Designing a nanobody against an SRPBCC family protein

The target was an SRPBCC family protein from Gammaproteobacteria, possibly a single domain of it. The site ran from a short helical stretch through an acidic loop to a β-strand.

Target sequence: MPSKQPTTERSRRHFEREQRIRAAPAAVFPLLCPVREYDWIPEWECRLVYTKSGIAESGCIFQTDREADDGIDTWVISRHEPNRAIAFVRVNKLRVMLYEIELEPLGEDASRLTWRQTVTALDERGDRHVDALREEDFAQTVAKLEALLNDYLG

Starting nanobody: QVQLQESGGGLVQAGGSLRLSCAASERTDGVLYIGWFRQGPGKEREFAAAIRWKFGITYYADSVKGRFTISRDNDKNTVYLQMNSLKPDDTAVYYCAAQVRPTYSGYFGVDAFQYWGQGTQVTVSS

Predicted structure:
Amino acid sequence: MPSKQPTTERSRRHFEREQRIRAAPAAVFPLLCPVREYDWIPEWECRLVYTKSGIAESGCIFQTDREADDGIDTWVISRHEPNRAIAFVRVNKLRVMLYEIELEPLGEDASRLTWRQTVTALDERGDRHVDALREEDFAQTVAKLEALLNDYLG
Amino acid sequence: QVQLQESGGGLVQAGGSLRLSCAASERTDGVLYIGWFRQGPGKEREFAAAIRWKFGITYYADSVKGRFTISRDNDKNTVYLQMNSLKPDDTAVYYCAAQVRPTYSGYFGVDAFQYWGQGTQVTVSS
Repeated sequence: MPSKQPTTERSRRHFEREQRIRAAPAAVFPLLCPVREYDWIPEWECRLVYTKSGIAESGCIFQTDREADDGIDTWVISRHEPNRAIAFVRVNKLRVMLYEIELEPLGEDASRLTWRQTVTALDERGDRHVDALREEDFAQTVAKLEALLNDYLG
Repeated sequence: QVQLQESGGGLVQAGGSLRLSCAASERTDGVLYIGWFRQGPGKEREFAAAIRWKFGITYYADSVKGRFTISRDNDKNTVYLQMNSLKPDDTAVYYCAAQVRPTYSGYFGVDAFQYWGQGTQVTVSS
């Protein structure tokens, strides 16, 4: 029997998009929260597993159950820098997603948000899932969230 | 802390209609859902209907679907339960409740709601 060669390569994709939001970072950042997203994302639902403050914070854990995700995703907030950045580790049995949002002021009353997503497969089935991800789908999602944020803030 | 006050209960004949009101305090920041529950004689408290506070998305128990309508007055912190085609089995104390902590879609157990009104009696005579 041939020996199994180890491989450290799994399918991996990186996506990045910018948004322009018509509010300063201090007004936008609190909305990037699993509890606050009930206010501006019409079909947002989650299960809040752990948070000391009751809202987004470093180490906050929540879960979502969406059809496209092939089961439950568990999210951990891995970076929480008020008005500047929030990042998530989002995991299911197929893949790990590193998801970052950075905020920059654009004058007094607007923000540039940069959404970054890096997705890495956990096994062979994950490879097929990650290989199927398209940049166009990510772009459409970010554009939809931009519209929803601006509608809520505006 | 949200405070809830039900009103509108009473005695009604089978086939009749009744509208319940739930007045929420002015501090509704953080409310995700307002729901109506009911507890019939000798029964456990059960879900009847819920409304998503911000977007008005509604959910109904199978036993009331098509007969009850939950709604919100956009200008007031008030939720209504319009009950039509009432049956004797609808006799219960009706409670208004608020959910302020996220849970899974479609789960409206009693334990998913953190704040409760005192209840209002609805009695449907045959």

Both chains are numbered sequentially, without an antibody numbering scheme. All structures and changes in binding were computed, not measured.

In the starting model, the binder's CDR1 placed L32 against target Y38 and hydrogen-bonded to target E45 through Y33. In CDR2, R52 bonded to the backbone of the target loop, while F55 lay against target residues 39 to 42. CDR3 reached the strand around target R47 and L48. Each change below was made to the binder, on the best design so far, called the current lead.

1. Y107Q was predicted to stabilize the complex. The CDR3 tyrosine had made no steady contact, whereas glutamine rested against target E45. A slimmer polar side chain may suit this charged spot, although contacts also shifted elsewhere: binder K54 gained a hydrogen bond to the backbone of target D39, and binder Y59 lost its bond to target E45. This variant became the current lead.

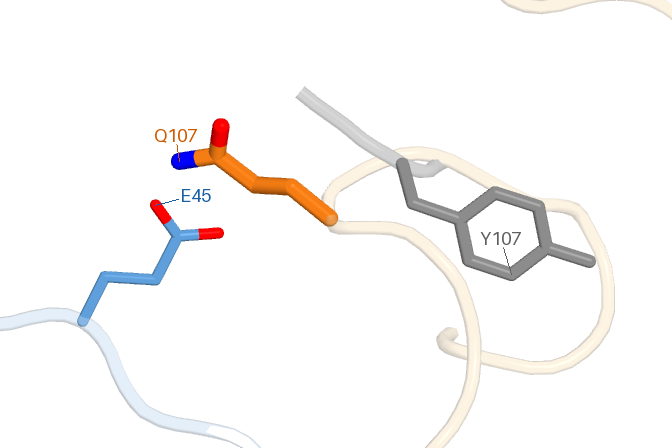
Y107Q beside target E45, with the old side chain in gray, the new one in orange and the target in blue. In every panel, a dashed line is a polar contact in that particular model; the discussion ignores those that don't recur across predictions.

2. R52K left the modelled interaction about as strong as before. Like arginine, lysine packed against target Y38 and bonded to the target backbone, now at P42 and W44 rather than Y38 and P42. Both are long, positive hydrogen-bond donors, well suited to backbone carbonyls. The current lead kept arginine.

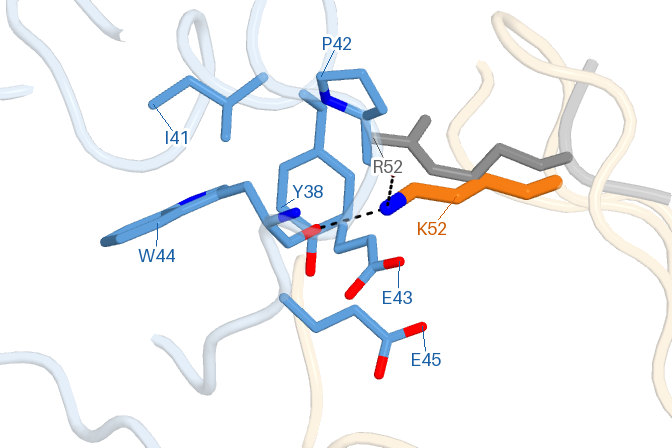
R52K with target Y38 and loop residues I41 to E45.

3. V31I+R52K+I57V made little difference to predicted binding. Binder position 31 had no steady contact either way, and lysine behaved as before. The shorter V57 lost isoleucine's contact with target P42, while binder Y59 regained its bond to target E45. Small gains and losses may have cancelled, and none of the changes was kept.

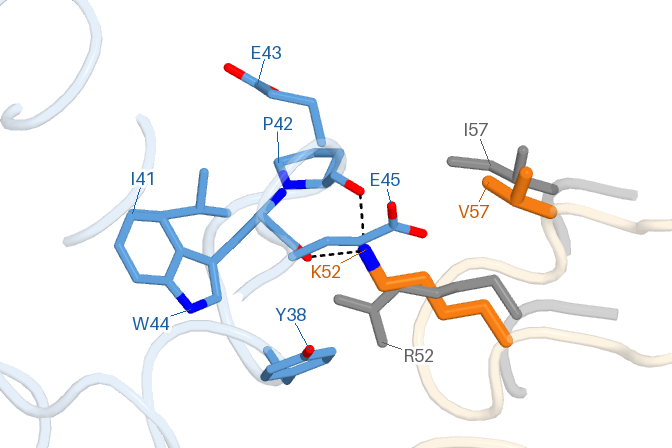
R52K and I57V with target Y38 and I41 to E45.

4. With G106P, the modelled interaction got stronger. Glycine and proline both only grazed target R47, but nearby binder T103 gained a backbone-to-backbone hydrogen bond with target L48. Proline restricts the backbone, so it may have held CDR3 in a shape that fitted the strand. The change was carried forward.

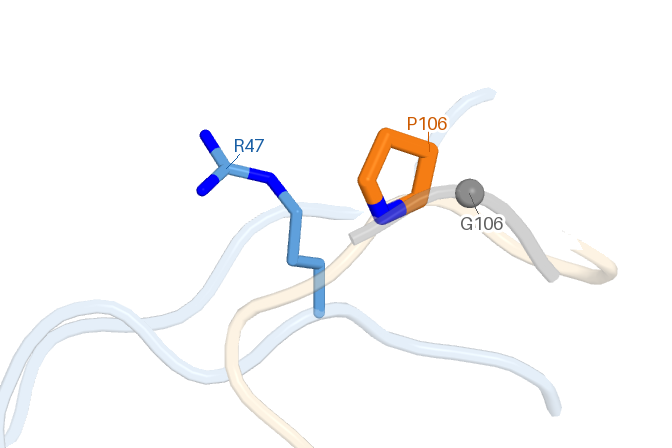
G106P near target R47.

5. R52P was predicted to destabilize the complex severely. Arginine had lain against target Y38 and bonded to its backbone, but the variant could not be placed reliably. Proline has no charge, little reach and no hydrogen to donate, which probably explains the loss. It was discarded.

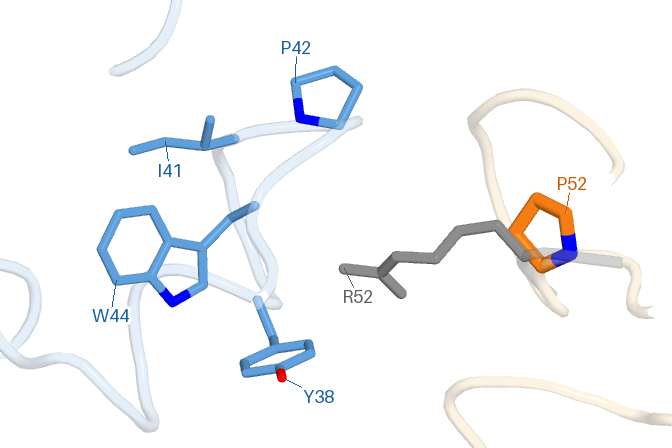
R52P laid onto the earlier pose, with target Y38, I41, P42 and W44.

6. R52F was also predicted to bind far worse and was dropped. No trustworthy binding arrangement emerged. A phenyl ring could in principle pack against target Y38, but it cannot replace arginine's hydrogen bonding, which suggests that bulk alone was insufficient.

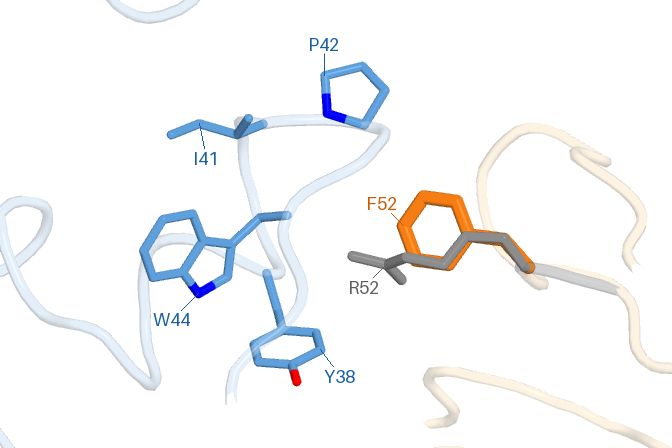
R52F superimposed on the earlier pose, with target Y38, I41, P42 and W44.

7. F55G+T103K+Y104D made the modelled interaction much weaker, leaving its geometry uncertain. In the current lead, F55 had covered target D39, W40 and P42, T103 had paired with the backbone of target L48, and Y104 had packed on target L48 and V49. The variant removed two aromatic rings and put charges beside a partly hydrophobic strand. Any of these could have been responsible, and all were set aside.

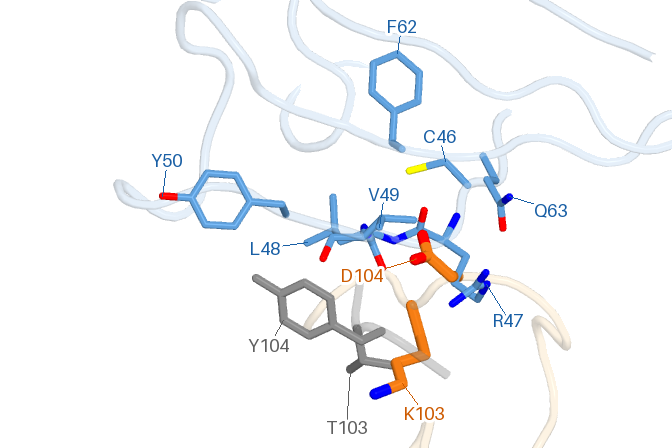
Y104D and T103K laid onto the earlier pose, with target C46 to Y50, F62 and Q63.

8. For R52G, the prediction was much worse binding, again without a dependable pose. Glycine left no side chain to reach target Y38 or the loop backbone. Since a small residue fared as poorly as a bulky one, the missing positive donor was a likelier cause than crowding. Arginine stayed.

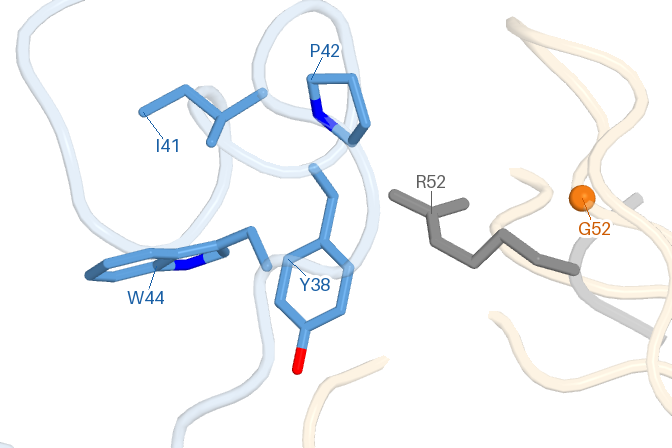
R52G with target Y38, I41, P42 and W44.

9. R52K, now in the design carrying P106, was predicted to bind about as well as the current lead. Lysine kept the packing on target Y38, bonded to the backbone of target P42 and W44, and formed a salt bridge with target E45. The pose shifted, with binder P102 replacing T103 as the backbone partner of target L48. The salt bridge brought no net gain, and the current lead stood.

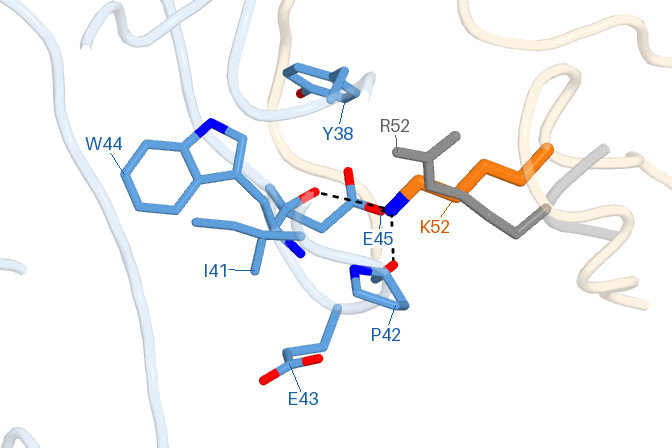
R52K among target Y38, P42, W44, E45 and their neighbours.

10. G109A was predicted to stabilize the complex. Neither residue at this CDR3 position made steady contact with the target, so the contacts offered no explanation. Alanine allows fewer backbone conformations than glycine and may have steadied the loop. It joined the current lead.

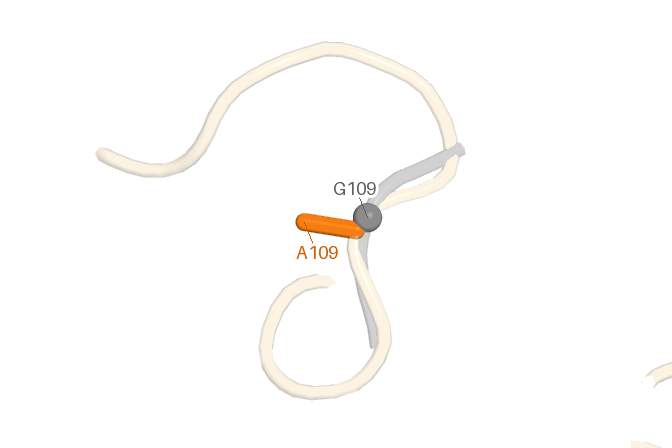
G109A, with no target residue close enough to be drawn.

11. L32I had no clear effect on predicted binding. Isoleucine packed against target Y38 as leucine had, consistent with their similar size and hydrophobicity. Binder R52 gained bonds to the backbone of target I41 and P42 without an overall benefit, and the change was not adopted.

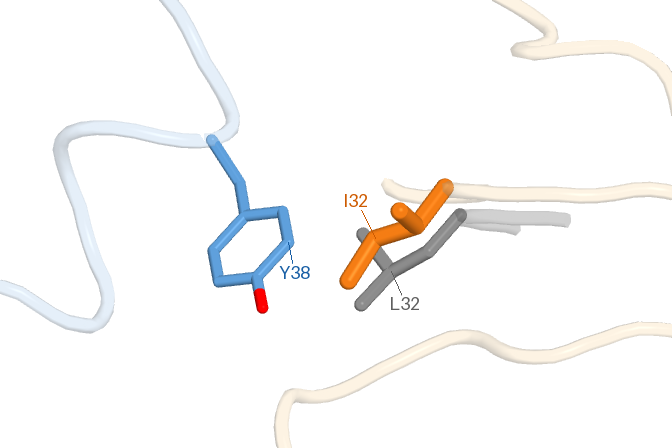
L32I against target Y38.

12. The modelled interaction got weaker with T103V+Y104V+S105G. The backbone bond to target L48 passed from binder position 103 to G105. V104 packed on target V49 and Y50, whereas tyrosine had packed on target L48 and V49 and bonded through its backbone to target R47. CDR3 thus seemed to have slipped along the strand, and CDR2 lost contacts too. No single change could be blamed, and none was retained.

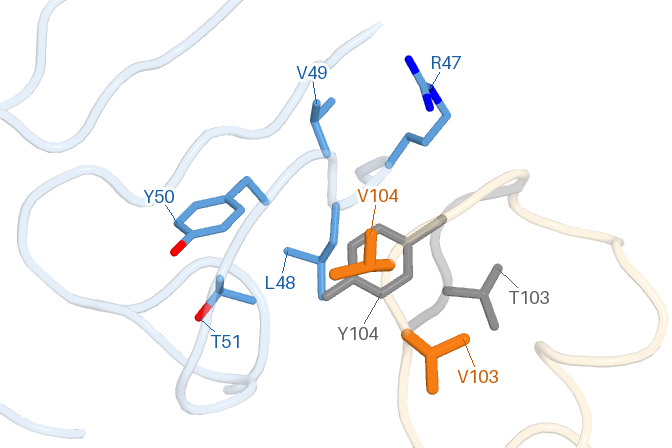
Y104V and T103V along target R47 to T51.

13. Q107Y was predicted to bind far worse. Glutamine had simply rested on target E45, while tyrosine also bonded to its backbone and reached target D65. The added contacts did not explain the loss, but the result agreed with trial 1 in favoring glutamine, which remained.

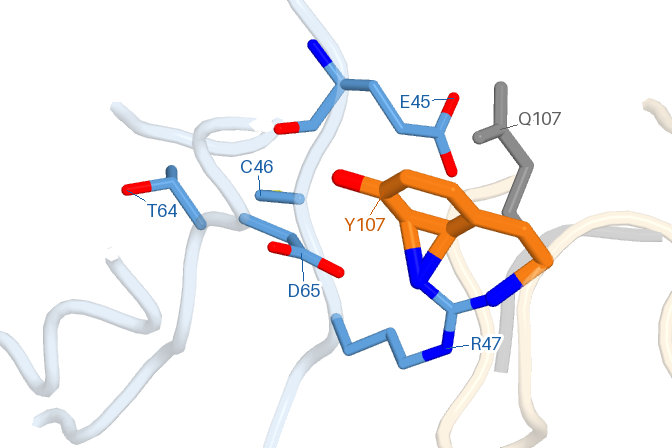
Q107Y with target E45, C46, R47, T64 and D65.

14. Y33W was predicted to destabilize the complex greatly. Both side chains hydrogen-bonded to target E45, so the contacts gave no clear reason. The larger indole may have fitted poorly or offered its donor at a less favorable angle. Tyrosine was kept.

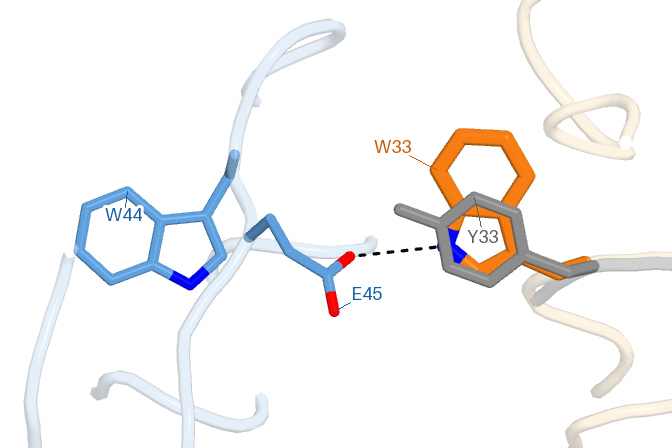
Y33W beside target W44 and E45.

15. F55Y+T103V+V110P weakened the modelled interaction sharply. Y55 retained most of phenylalanine's packing and added bonds to the backbone of target D39 and W40. V103 lost the backbone pairing with target L48, and binder position 110 still had no steady contact. The lost pairing or a proline-induced distortion of CDR3 may have outweighed the new bonds, though the effects could not be separated. The variant was rejected.

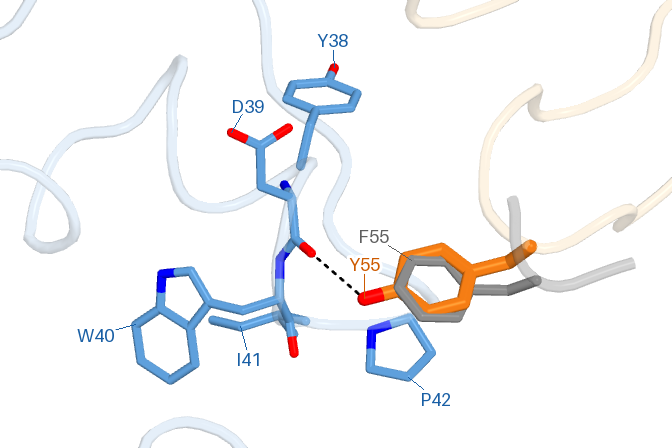
F55Y against target Y38 to P42.

16. P102L+T103N+P106L was predicted to bind much worse. L102 kept proline's contacts with target V35, Y38 and L48 and added target C46, while L106 still lay against target R47. However, N103 lost the backbone bond to target L48, and binder Y33 and Q107 lost their contacts with target E45. Removing both prolines may have loosened CDR3. The current lead was unchanged.

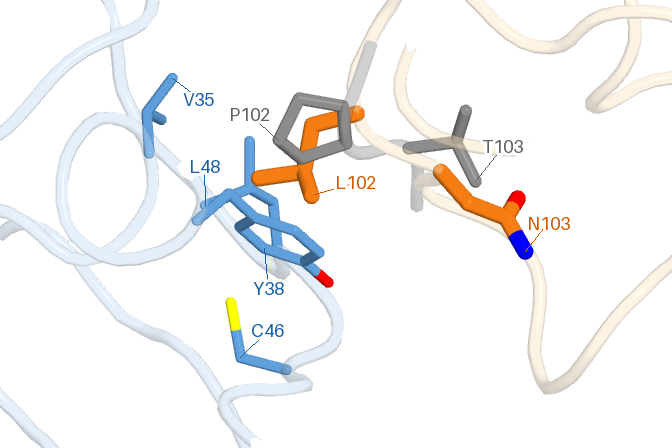
P102L and T103N with target V35, Y38, C46 and L48.

17. With L32I+Q99R+S105Y, the complex was predicted to become more stable. Q99 had made no steady contact, but arginine hydrogen-bonded to target Y38 and formed a salt bridge with target E45. I32 still packed on target Y38, and Y105, like serine, only brushed target R47. Since L32I alone had been neutral, the new charge pair was a plausible cause, although Q99R was never separated from S105Y. All three were carried forward.

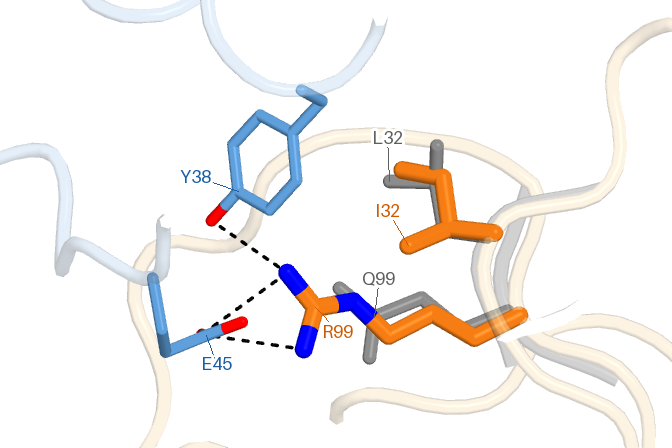
Q99R and L32I with target Y38 and E45.

18. I57E was predicted to destabilize the complex. Isoleucine had packed on target P42 and E43. Glutamate lost the proline contact and brought a negative charge close to target E43, so repulsion probably contributed. Binder R52 also stopped packing on target Y38. Isoleucine was retained.

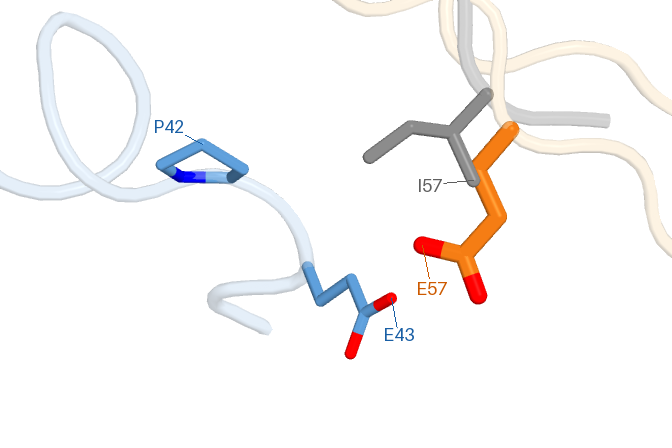
I57E beside target P42 and E43.

The best design overall came from trial 17 and carried L32I+Q99R+S105Y+G106P+Y107Q+G109A. It was predicted to bind far better than the starting nanobody, with a confidently modelled interface.

Final nanobody: QVQLQESGGGLVQAGGSLRLSCAASERTDGVIYIGWFRQGPGKEREFAAAIRWKFGITYYADSVKGRFTISRDNDKNTVYLQMNSLKPDDTAVYYCAARVRPTYYPQFAVDAFQYWGQGTQVTVSS

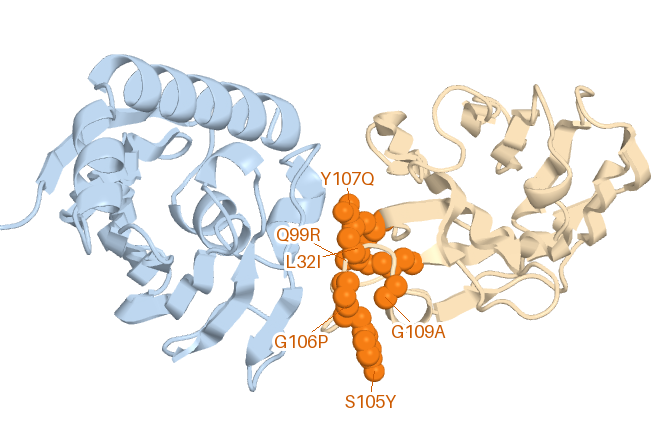
The whole final complex, with the target in pale blue, the binder in pale orange and the side chains that differ from the start as orange spheres.

For this target, the predictions favored a long, positive donor, arginine or lysine, at binder position 52, facing target Y38 and the loop backbone. Around target E45, they favored binder Y33 and Q107, and probably R99. Hydrophobic packing came from leucine or isoleucine at binder position 32 against target Y38, and from binder F55 and I57 over the target loop. The best models laid binder P102 and Y104 against target L48 and its neighbours, paired the backbone of binder T103 with that residue, and had proline and alanine in place of the CDR3 glycines at 106 and 109.

The predictions disfavored proline, phenylalanine or glycine at binder position 52, tryptophan at 33, tyrosine at 107 and a negative charge at 57. Every variant that replaced binder T103 also fared worse, though always alongside other changes, so the predictions favored leaving that stretch of CDR3 intact.